# Fitting a nanobody to a TetR/AcrR family regulator

How do you grip a surface where oily side chains lie among charged ones? Burying nonpolar groups pays, but taking water from a charge is costly unless a partner replaces it. This largely helical site on a TetR/AcrR family transcriptional regulator from Actinomycetota poses that problem.

Target sequence: MPQWTKRPVEDLTPRQRAAYEQRVEAIAVAAEQLMRERGAGVTMADVAQAAGIGMSSVYRTFASKDELLAELARRRVGRWAEIWREAQQREDPRAALVDAIWAFVGMDRGEQELADAVRAWVLANRDDFLEVARLGETVVERARDAGLRSDVNHDDVIRASELMAALHRSGAPDAWRRVLTIYVDGLFTPGAEPLPNVE

Starting nanobody: QVKLQESGGGLVQPGGSLRLSCASSVPISLFNYMGWYRQAPGKQRELVAGIRSDGQADYADSVKGRFTISRDDAKNTVFLQMNSLTTEDTAVYYCNAEYRFKGLKLEYWGQGTQVTVSS

Here is the predicted structure of the unmutated complex.
């Protein structure tokens, strides 16, 4: 569900809006934490208990789990944009890209329900999402002048978080820093052969 | 708002040439694939030519040797040079771009430009 189909916050007084926003934050933080811990099967009742908020108040905020997931997806994509904006502020182009990759990995634990919700959000908000991608391309283009392989694209950079999530799921969480270091070094190491195209 | 804006269409005699342009409001380096599709009245939209981010091009059999697709990343523009046009090439030509993200393929379309090949 697109964000704008929810009851508009502009119908609320400033005090009501502040209370609503605090409730949204509390529910979202609790839901994200539970999904990180369990991977799947998080219910609205679980979220209410973890947030310390009554069920009726949770449902007044999010009419369904799908609406909650859509909000979590919007927050995840927003944090991606923030990571890219922060990277644009780094003077060193290689450090900018490397710091962004570590931040993406630090944020994502492979919560499958959230990953699915993000995909749904991206399909519903293609123009907004491509603006986030454009922020990332700015960072990637700067890195190309600083030794990033010319055949590495924006998606290769984001894919690092998927790899680390797979390591966490496989029960080898201690290896992720080693694997990420090798992966990042590979992005900056010229190869004899072009990277294979993704079909 | 992502915009793909086609230009260069028009009326041309058989045997003539046209050059279509597709200007993108975002860097075309973002897209894994860009291309041209066409749709004649009463027919399905069909791929005419496409170009990958690495510059590799592919063509429909009906246009090989006559059409050339190219890209200029500095201008954020993809071109279709159409030579030796026939009445069978009459159609609305649409620019298309694909962005891939985590197994998704996001498609963006232009509004189309009319190409009419007529005596």
């Amino acid at each position: 569900m697109p964000q704008w189909t929810k009851r508009p916050v502009e119908d609320l007084t400033p005090r009501q809006r502040a209370a609503y926003e605090q409730r949204v934050e509390a529910i979202a933080v609790a839901a994200e934490q539970l999904m990180r811990e369990r991977g799947a099967g998080v219910t609205m009742a679980d979220v209410a208990q973890a947030a310390g908020i009554g069920m009726s108040s949770v449902y007044r905020t999010f009419a369904s789990k799908d609406e909650l997931l859509a909000e979590l997806a919007r927050r995840r994509v927003g944090r991606w944009a923030e990571i890219w904006r922060e990277a644009q502020q780094r003077e060193d182009p290689r450090a900018a890209l490397v710091d962004a990759i570590w931040a993406f990995v630090g944020m994502d634990r492979g919560e499958q329900e959230l990953a699915d919700a993000v995909r749904a959000w991206v399909l519903a908000n293609r123009d907004d999402f491509l603006e986030v991608a454009r922020l990332g391309e700015t960072v990637v283009e700067r890195a190309r002048d600083a030794g990033l392989r010319s055949d590495v694209n924006h998606d290769d950079v984001i894919r690092a978080s998927e790899l680390m999530a797979a390591l966490h799921r496989s029960g080898a969480p201690d290896a992720w820093r080693r694997v990420l270091t090798i992966y990042v070094d590979g992005l900056f190491t010229p190869g004899a052969e072009p990277l294979p195209n993704v079909e | 708002q992502v915009k793909l804006q086609e230009s260069g269409g028009g009326l041309v005699q058989p045997g003539g040439s046209l050059r279509l342009s597709c200007a993108s409001s975002v860097p075309i380096s973002l897209f894994n694939y860009m291309g041209w599709y066409r749709q004649a009245p009463g027919k399905q939209r069909e791929l005419v030519a496409g170009i990958r981010s690495d510059g590799q091009a592919d063509y429909a059999d009906s246009v090989k040797g006559r059409f050339t697709i190219s890209r200029d990343d500095a201008k954020n523009t993809v071109f279709l040079q159409m030579n030796s046009l026939t009445t069978e090439d009459t159609a609305v030509y649409y620019c298309n771009a694909e962005y891939r993200f985590k197994g998704l393929k996001l498609e963006y379309w232009g509004q189309g430009t009319q190409v009419t090949v007529s005596s």

Every structure and binding outcome here is computed, not measured. Numbering runs sequentially along each chain, without an antibody scheme. Mutations are in the nanobody, and the residues they touch are the target's. Each step builds on, and is compared with, the best design so far.

## 1. Arg100→Tyr

Arg100, in CDR3, hydrogen-bonds to the backbone of Val198 and Glu199. Is the tyrosine variant predicted to be an improvement?

Result: No, roughly equal. Tyrosine gives up those bonds and only grazes Asp155, suggesting that they contribute little. Arginine stays.

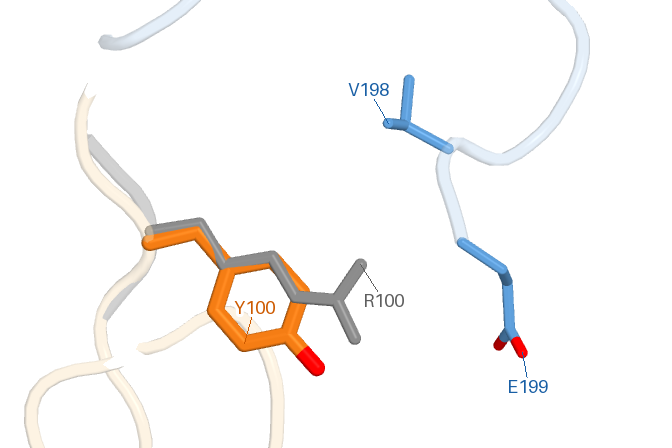
Arg100→Tyr near Val198 and Glu199, with the old side chain gray, the new one orange and target residues blue. Throughout, dashed lines are the polar contacts of just the one model drawn; the discussion ignores those that don't recur across predictions.

## 2. Tyr99→His

Tyr99, in CDR3, lies against Phe129, Leu130 and Ala133 and hydrogen-bonds to His154. Does histidine tighten or loosen predicted binding?

Result: It tightens it, and His99 is carried forward. Histidine touches only Phe129 and Leu130. A smaller ring may sit more comfortably here, though the contacts alone do not explain the gain.

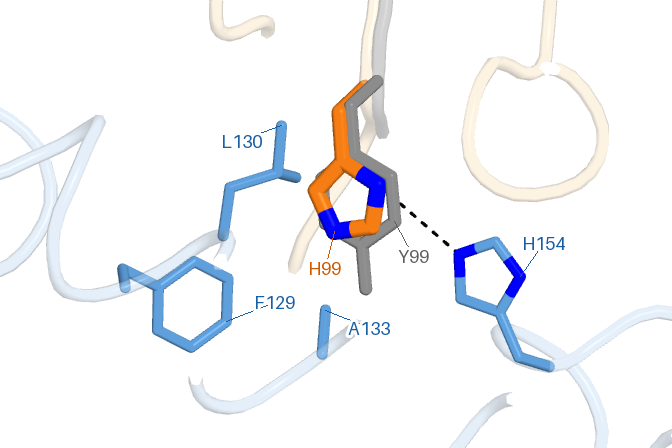
Tyr99→His beside Phe129, Leu130, Ala133 and His154.

## 3. Ser29→Thr and Lys102→Asp

Ser29, in CDR1, hydrogen-bonds to Glu137. Lys102, in CDR3, forms a salt bridge with Asp108 and touches Glu162. Do these mutations make the modelled binder stickier?

Result: No, about equally sticky, and neither is kept. Asp102 pairs with Arg119 but sits near the like-charged Glu162, while Thr29 loses the hydrogen bond. Gains and losses may cancel.

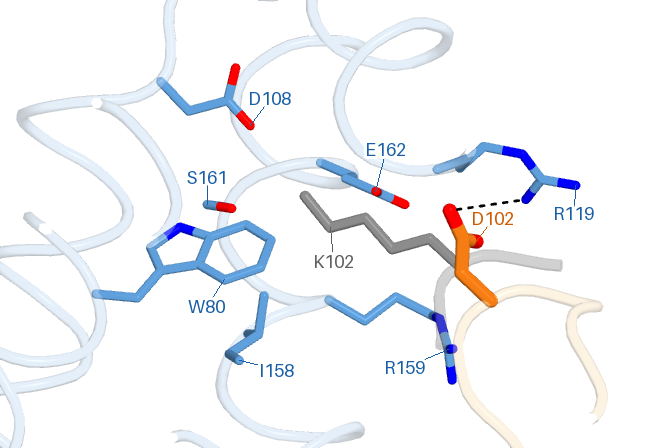
Lys102→Asp among Asp108, Arg119 and Glu162.

## 4. Ser53→Lys and Lys102→Asp

Ser53, in CDR2, has no lasting contact, and Lys102 still pairs with Asp108. Does this combination favor or disfavor predicted binding?

Result: It favors binding, and both mutations are kept. Asp102 again bridges to Arg119, now without Glu162 close by, which may help. Lys53 merely approaches the like-charged Arg144, and the nanobody's Ser29 loses its hydrogen bond. Neither mutation can be credited alone.

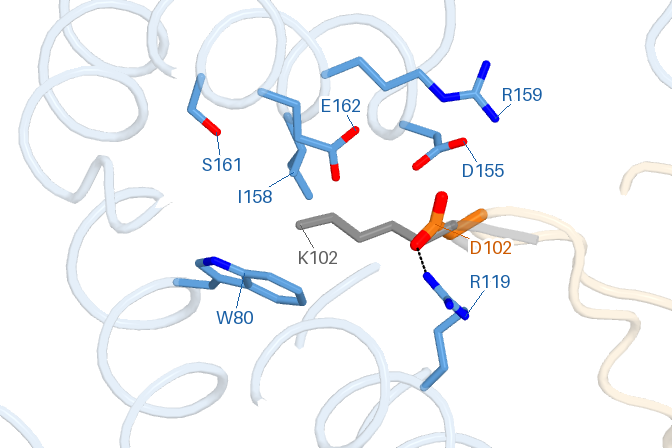
Lys102→Asp with Trp80, Arg119 and Glu162.

## 5. Asp58→Glu

Asp58, in CDR2, makes no steady contact. Is the longer acid expected to give a stronger binder?

Result: No, it binds about as well. Glutamate also fails to reach the target, probably leaving its extra length irrelevant. Aspartate stays.

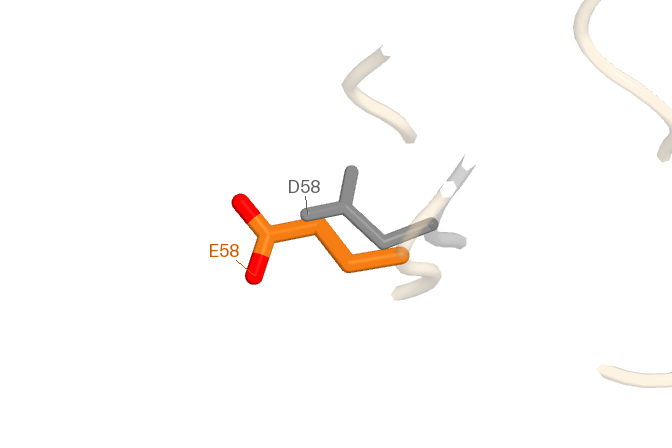
Asp58→Glu, with no target residue close enough to draw.

## 6. Ser29→Thr and Phe101→Trp

Ser29 now just brushes Glu137 and Glu141. Phe101, in CDR3, nestles against Trp80, Val122, Phe129 and Asp155. Which way does predicted affinity move?

Result: It stays put, and neither is kept. Trp101 holds the nonpolar contacts and trades Asp155 for Arg119, while Thr29 finds no partner. The pocket seems to accept either ring.

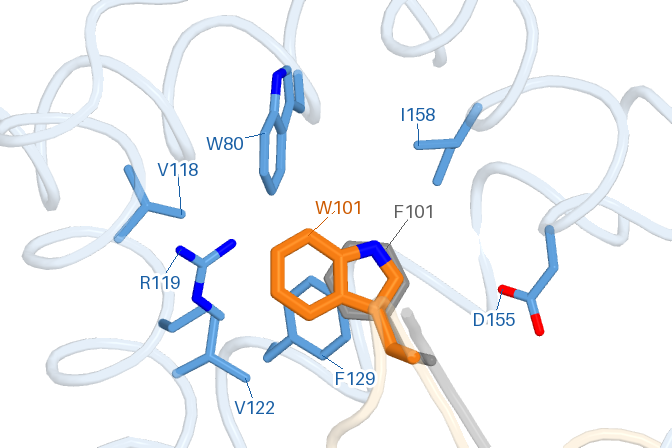
Phe101→Trp among Trp80, Arg119, Val122 and Phe129.

## 7. Leu104→Gln

Leu104, in CDR3, rests on Arg119, Val122 and Leu123. Is the glutamine variant predicted to improve on the best design so far?

Result: No, it is a setback, so leucine stays. Glutamine hydrogen-bonds to the Arg119 backbone but leaves Val122 and Leu123. A polar bond apparently cannot repay the lost hydrophobic packing.

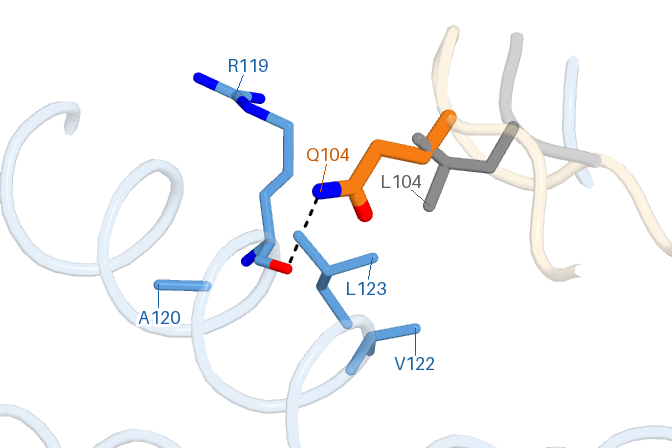
Leu104→Gln beside Arg119, Val122 and Leu123.

## 8. Val26→Tyr and Ser29→Lys

In CDR1, Val26 skims Leu130, and Ser29 skims Glu137 and Glu141. Is modelled binding tightened or loosened?

Result: Seemingly neither, so both are dropped. Tyr26 hydrogen-bonds to the Leu130 backbone, and Lys29 bridges to Glu141. However, the nanobody's Leu30 slips off Leu130 and Ala133, perhaps offsetting those gains.

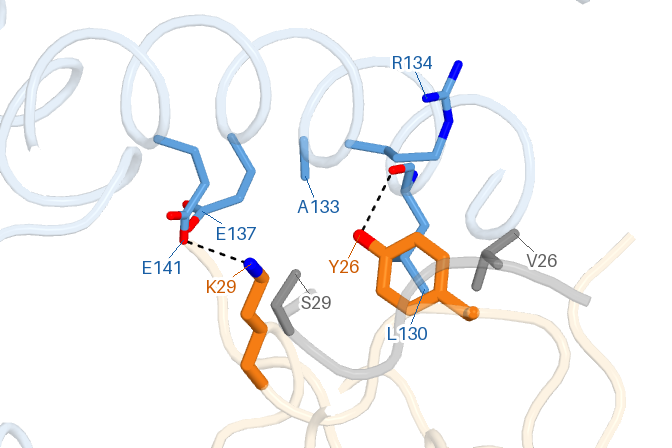
Val26→Tyr and Ser29→Lys near Leu130, Glu137 and Glu141.

## 9. Ser29→Lys, Asn32→His, Gln56→Arg and Phe101→Trp

Ser29 is barely engaged, Asn32 (CDR1) and Gln56 (CDR2) have no steady partners, and Phe101 occupies the pocket by Trp80. Is the variant predicted to be stickier?

Result: Yes, stickier, and all four are carried forward. Lys29 lies against Glu137, His32 hydrogen-bonds to Asp155, Arg56 bridges to Glu199, and Trp101 adds contact with Arg119. Complementing the target's acids plausibly helps, but no single mutation is isolated.

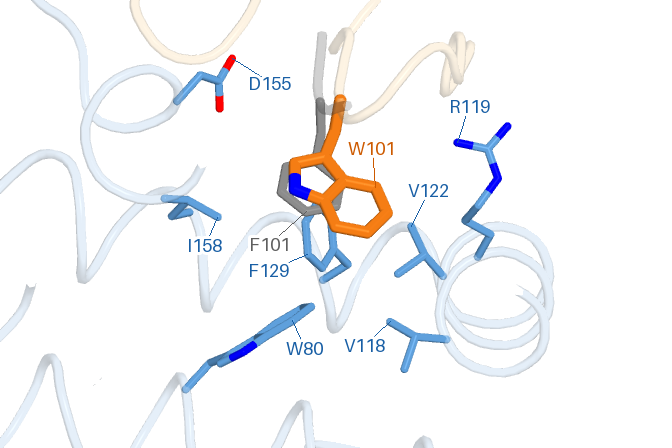
Phe101→Trp with Trp80, Arg119, Val122 and Phe129.

## 10. Lys29→Leu and Leu30→Gln

Lys29 touches Glu137, while its neighbor Leu30 covers Leu130, Ala133, Arg134 and Glu137. Do these mutations favor or disfavor computed binding?

Result: They disfavor it and are dropped. Leu29 loses contact. Gln30 hydrogen-bonds to the Leu130 backbone but leaves Ala133 and Glu137. Thinner nonpolar coverage of this helix is a possible cause.

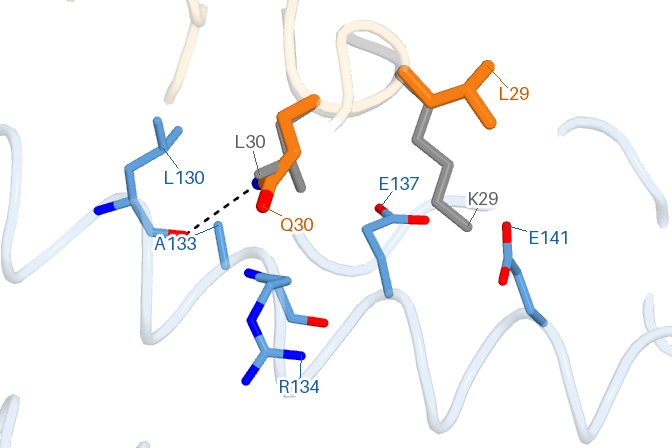
Lys29→Leu and Leu30→Gln along Leu130, Ala133, Arg134 and Glu137.

## 11. Lys29→Tyr, Leu30→Tyr, Arg52→His and Tyr108→Phe

Lys29 and Leu30 lie along the helix bearing Glu137. Arg52, in CDR2, pairs with Glu199. Tyr108, in CDR3, touches Arg126 and Leu130 and hydrogen-bonds to the Arg126 backbone. Is this variant a stronger binder in the model?

Result: No, it is far weaker, and nothing is kept. Tyr29 makes only glancing contact, Tyr30 leaves Leu130 and Ala133, His52 loses the salt bridge, and Phe108 lacks the hydrogen-bonding hydroxyl. These losses may add up.

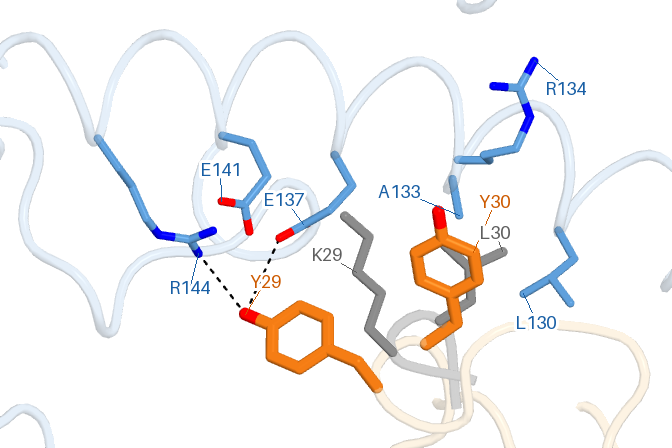
Lys29→Tyr and Leu30→Tyr near Leu130, Ala133, Arg134 and Glu137.

## 12. Arg52→Val, Leu104→Phe, Glu107→Ile and Tyr108→Phe

Arg52 pairs with Glu199, and Leu104 covers Arg119, Val122 and Leu123. In CDR3, Glu107's backbone and Tyr108's side chain hydrogen-bond to Arg126. Where does predicted affinity go?

Result: Downward, so all are dropped. Ile107 preserves the backbone bond, but Val52 loses Glu199, Phe104 loses Val122, and Phe108 loses its hydrogen bond. Added hydrophobicity seems a poor substitute for fit, though the blame cannot be divided.

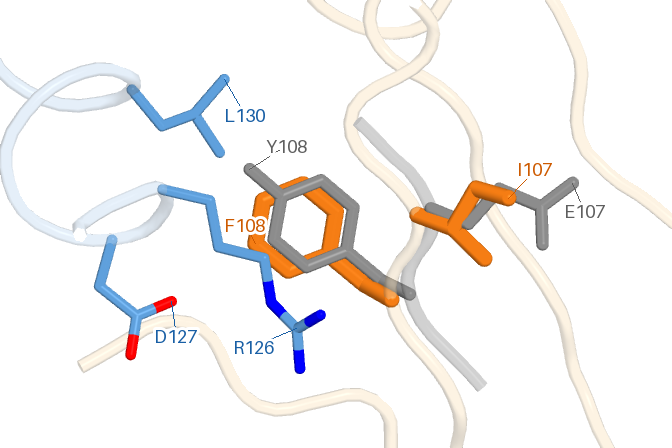
Glu107→Ile and Tyr108→Phe beside Arg126, Asp127 and Leu130.

## 13. Asp54→His

Asp54, in CDR2, lightly touches Asn197. Is histidine predicted to be an improvement?

Result: No, roughly equal, so aspartate stays. Histidine rests on Asn197 and hydrogen-bonds to Glu199. Bonds to this terminal loop may gain little because water competes for them.

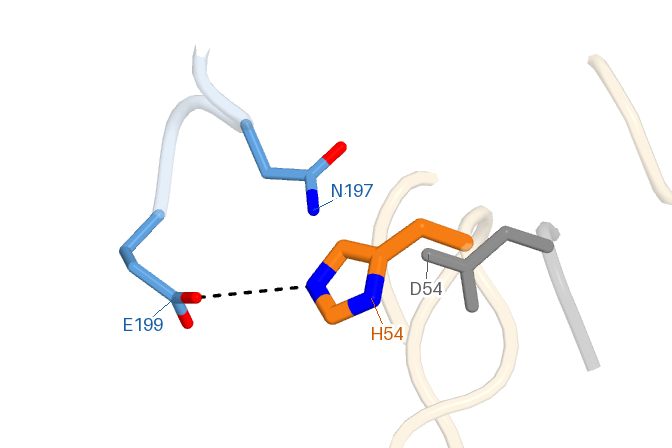
Asp54→His near Asn197 and Glu199.

## 14. Leu30→Ile and Tyr108→Thr

Leu30 spans Leu130, Ala133, Arg134 and Glu137, while Tyr108 engages Arg126 and Leu130. Is predicted binding tightened or loosened?

Result: Seemingly neither, and neither is kept. Ile30 retains all but Arg134, while Thr108 scarcely reaches the target. Tyr108 may be dispensable, or a new salt bridge from the nanobody's Lys53 to Asp155 may compensate.

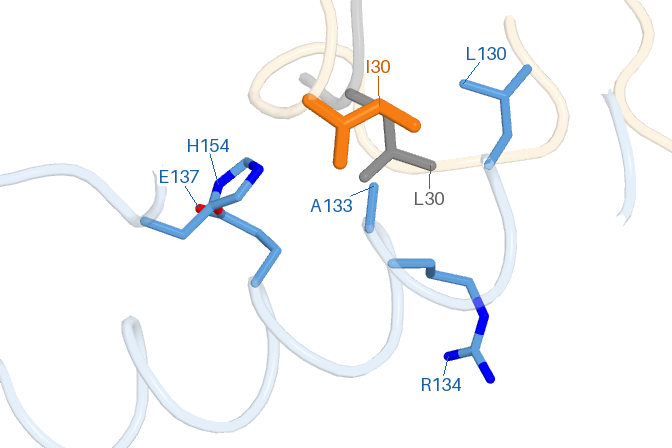
Leu30→Ile against Leu130, Ala133, Arg134 and Glu137.

## 15. Arg52→Lys, Asp54→His, His99→Phe and Leu106→Ile

Arg52 pairs with Glu199, Asp54 brushes Asn197, and His99 touches Phe129 and Leu130. Leu106, in CDR3, contacts Val122, Arg126 and Phe129. Does the modelled binder become stickier?

Result: No, less sticky, and all are dropped. Lys52 keeps the bridge, and His54 only brushes Asn197. Phe99 reaches Ala133, as tyrosine did, while Ile106 retains only Arg126. The larger ring or the lost packing could be responsible.

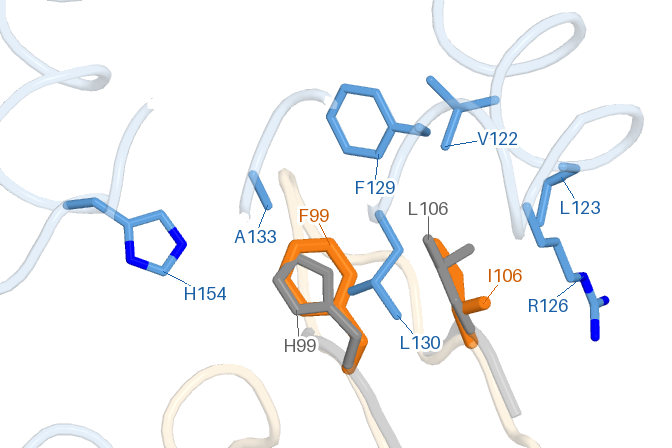
His99→Phe and Leu106→Ile around Val122, Arg126, Phe129 and Ala133.

## 16. Arg56→Thr

Arg56 forms a salt bridge with Glu199. Does threonine favor or disfavor predicted binding?

Result: It does neither, and arginine stays. The bridge disappears, as does the bond from the nanobody's His32 to Asp155. Neither seems essential, despite arriving with the gain in step 9.

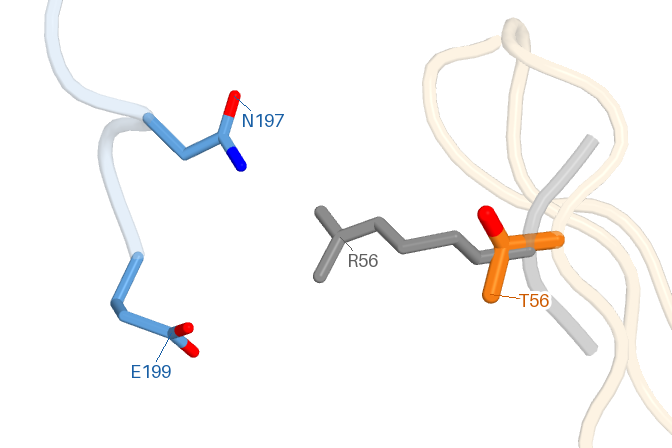
Arg56→Thr near Asn197 and Glu199.

## 17. Phe31→Asp and Arg100→Gln

Phe31, in CDR1, leans on Leu130, while Arg100 now only grazes Asp155, Val198 and Glu199. Is this variant expected to bind more strongly?

Result: No, it is far weaker, and both are dropped. Gln100 only skims Asp155, Asp31 makes no steady contact, and the nanobody's Leu30 also leaves Leu130. Since position 100 tolerated tyrosine earlier, the new charge beside a nonpolar patch is the likelier cause, though it is not tested alone.

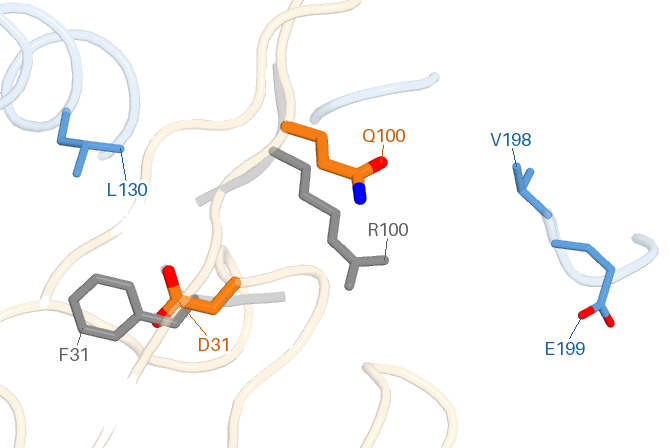
Phe31→Asp and Arg100→Gln with Leu130, Val198 and Glu199.

## What this target wants

The best design overall comes from step 9 and carries Ser29→Lys, Asn32→His, Ser53→Lys, Gln56→Arg, Tyr99→His, Phe101→Trp and Lys102→Asp. Its modelled interface is confident, and it is predicted to bind far better than the start.

Final nanobody: QVKLQESGGGLVQPGGSLRLSCASSVPIKLFHYMGWYRQAPGKQRELVAGIRKDGRADYADSVKGRFTISRDDAKNTVFLQMNSLTTEDTAVYYCNAEHRWDGLKLEYWGQGTQVTVSS

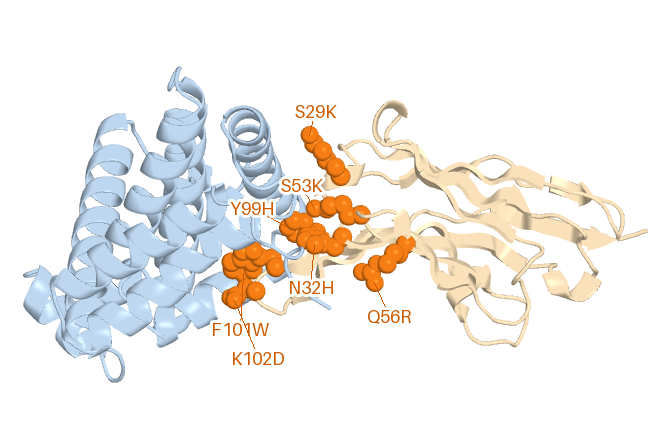
The whole final complex, with the target pale blue, the binder pale orange and side chains that differ from the start as orange spheres.

The predictions favor close nonpolar coverage of the target's Trp80, Val122, Leu123, Phe129 and Leu130. On the nanobody, that means leucine at 104, phenylalanine or tryptophan at 101, and histidine over tyrosine at 99. Combined mutations also suggest keeping Leu106, Phe31, and leucine or isoleucine at 30.

Around this core, the favored design pairs its Asp102 with the target's Arg119 and its Arg52 with Glu199, although neither is tested alone. Extra polar contacts from nanobody positions 54, 56 and 100 matter little in the models. Above all, the predictions advise against trading nonpolar packing for a polar side chain, even one that gains a hydrogen bond.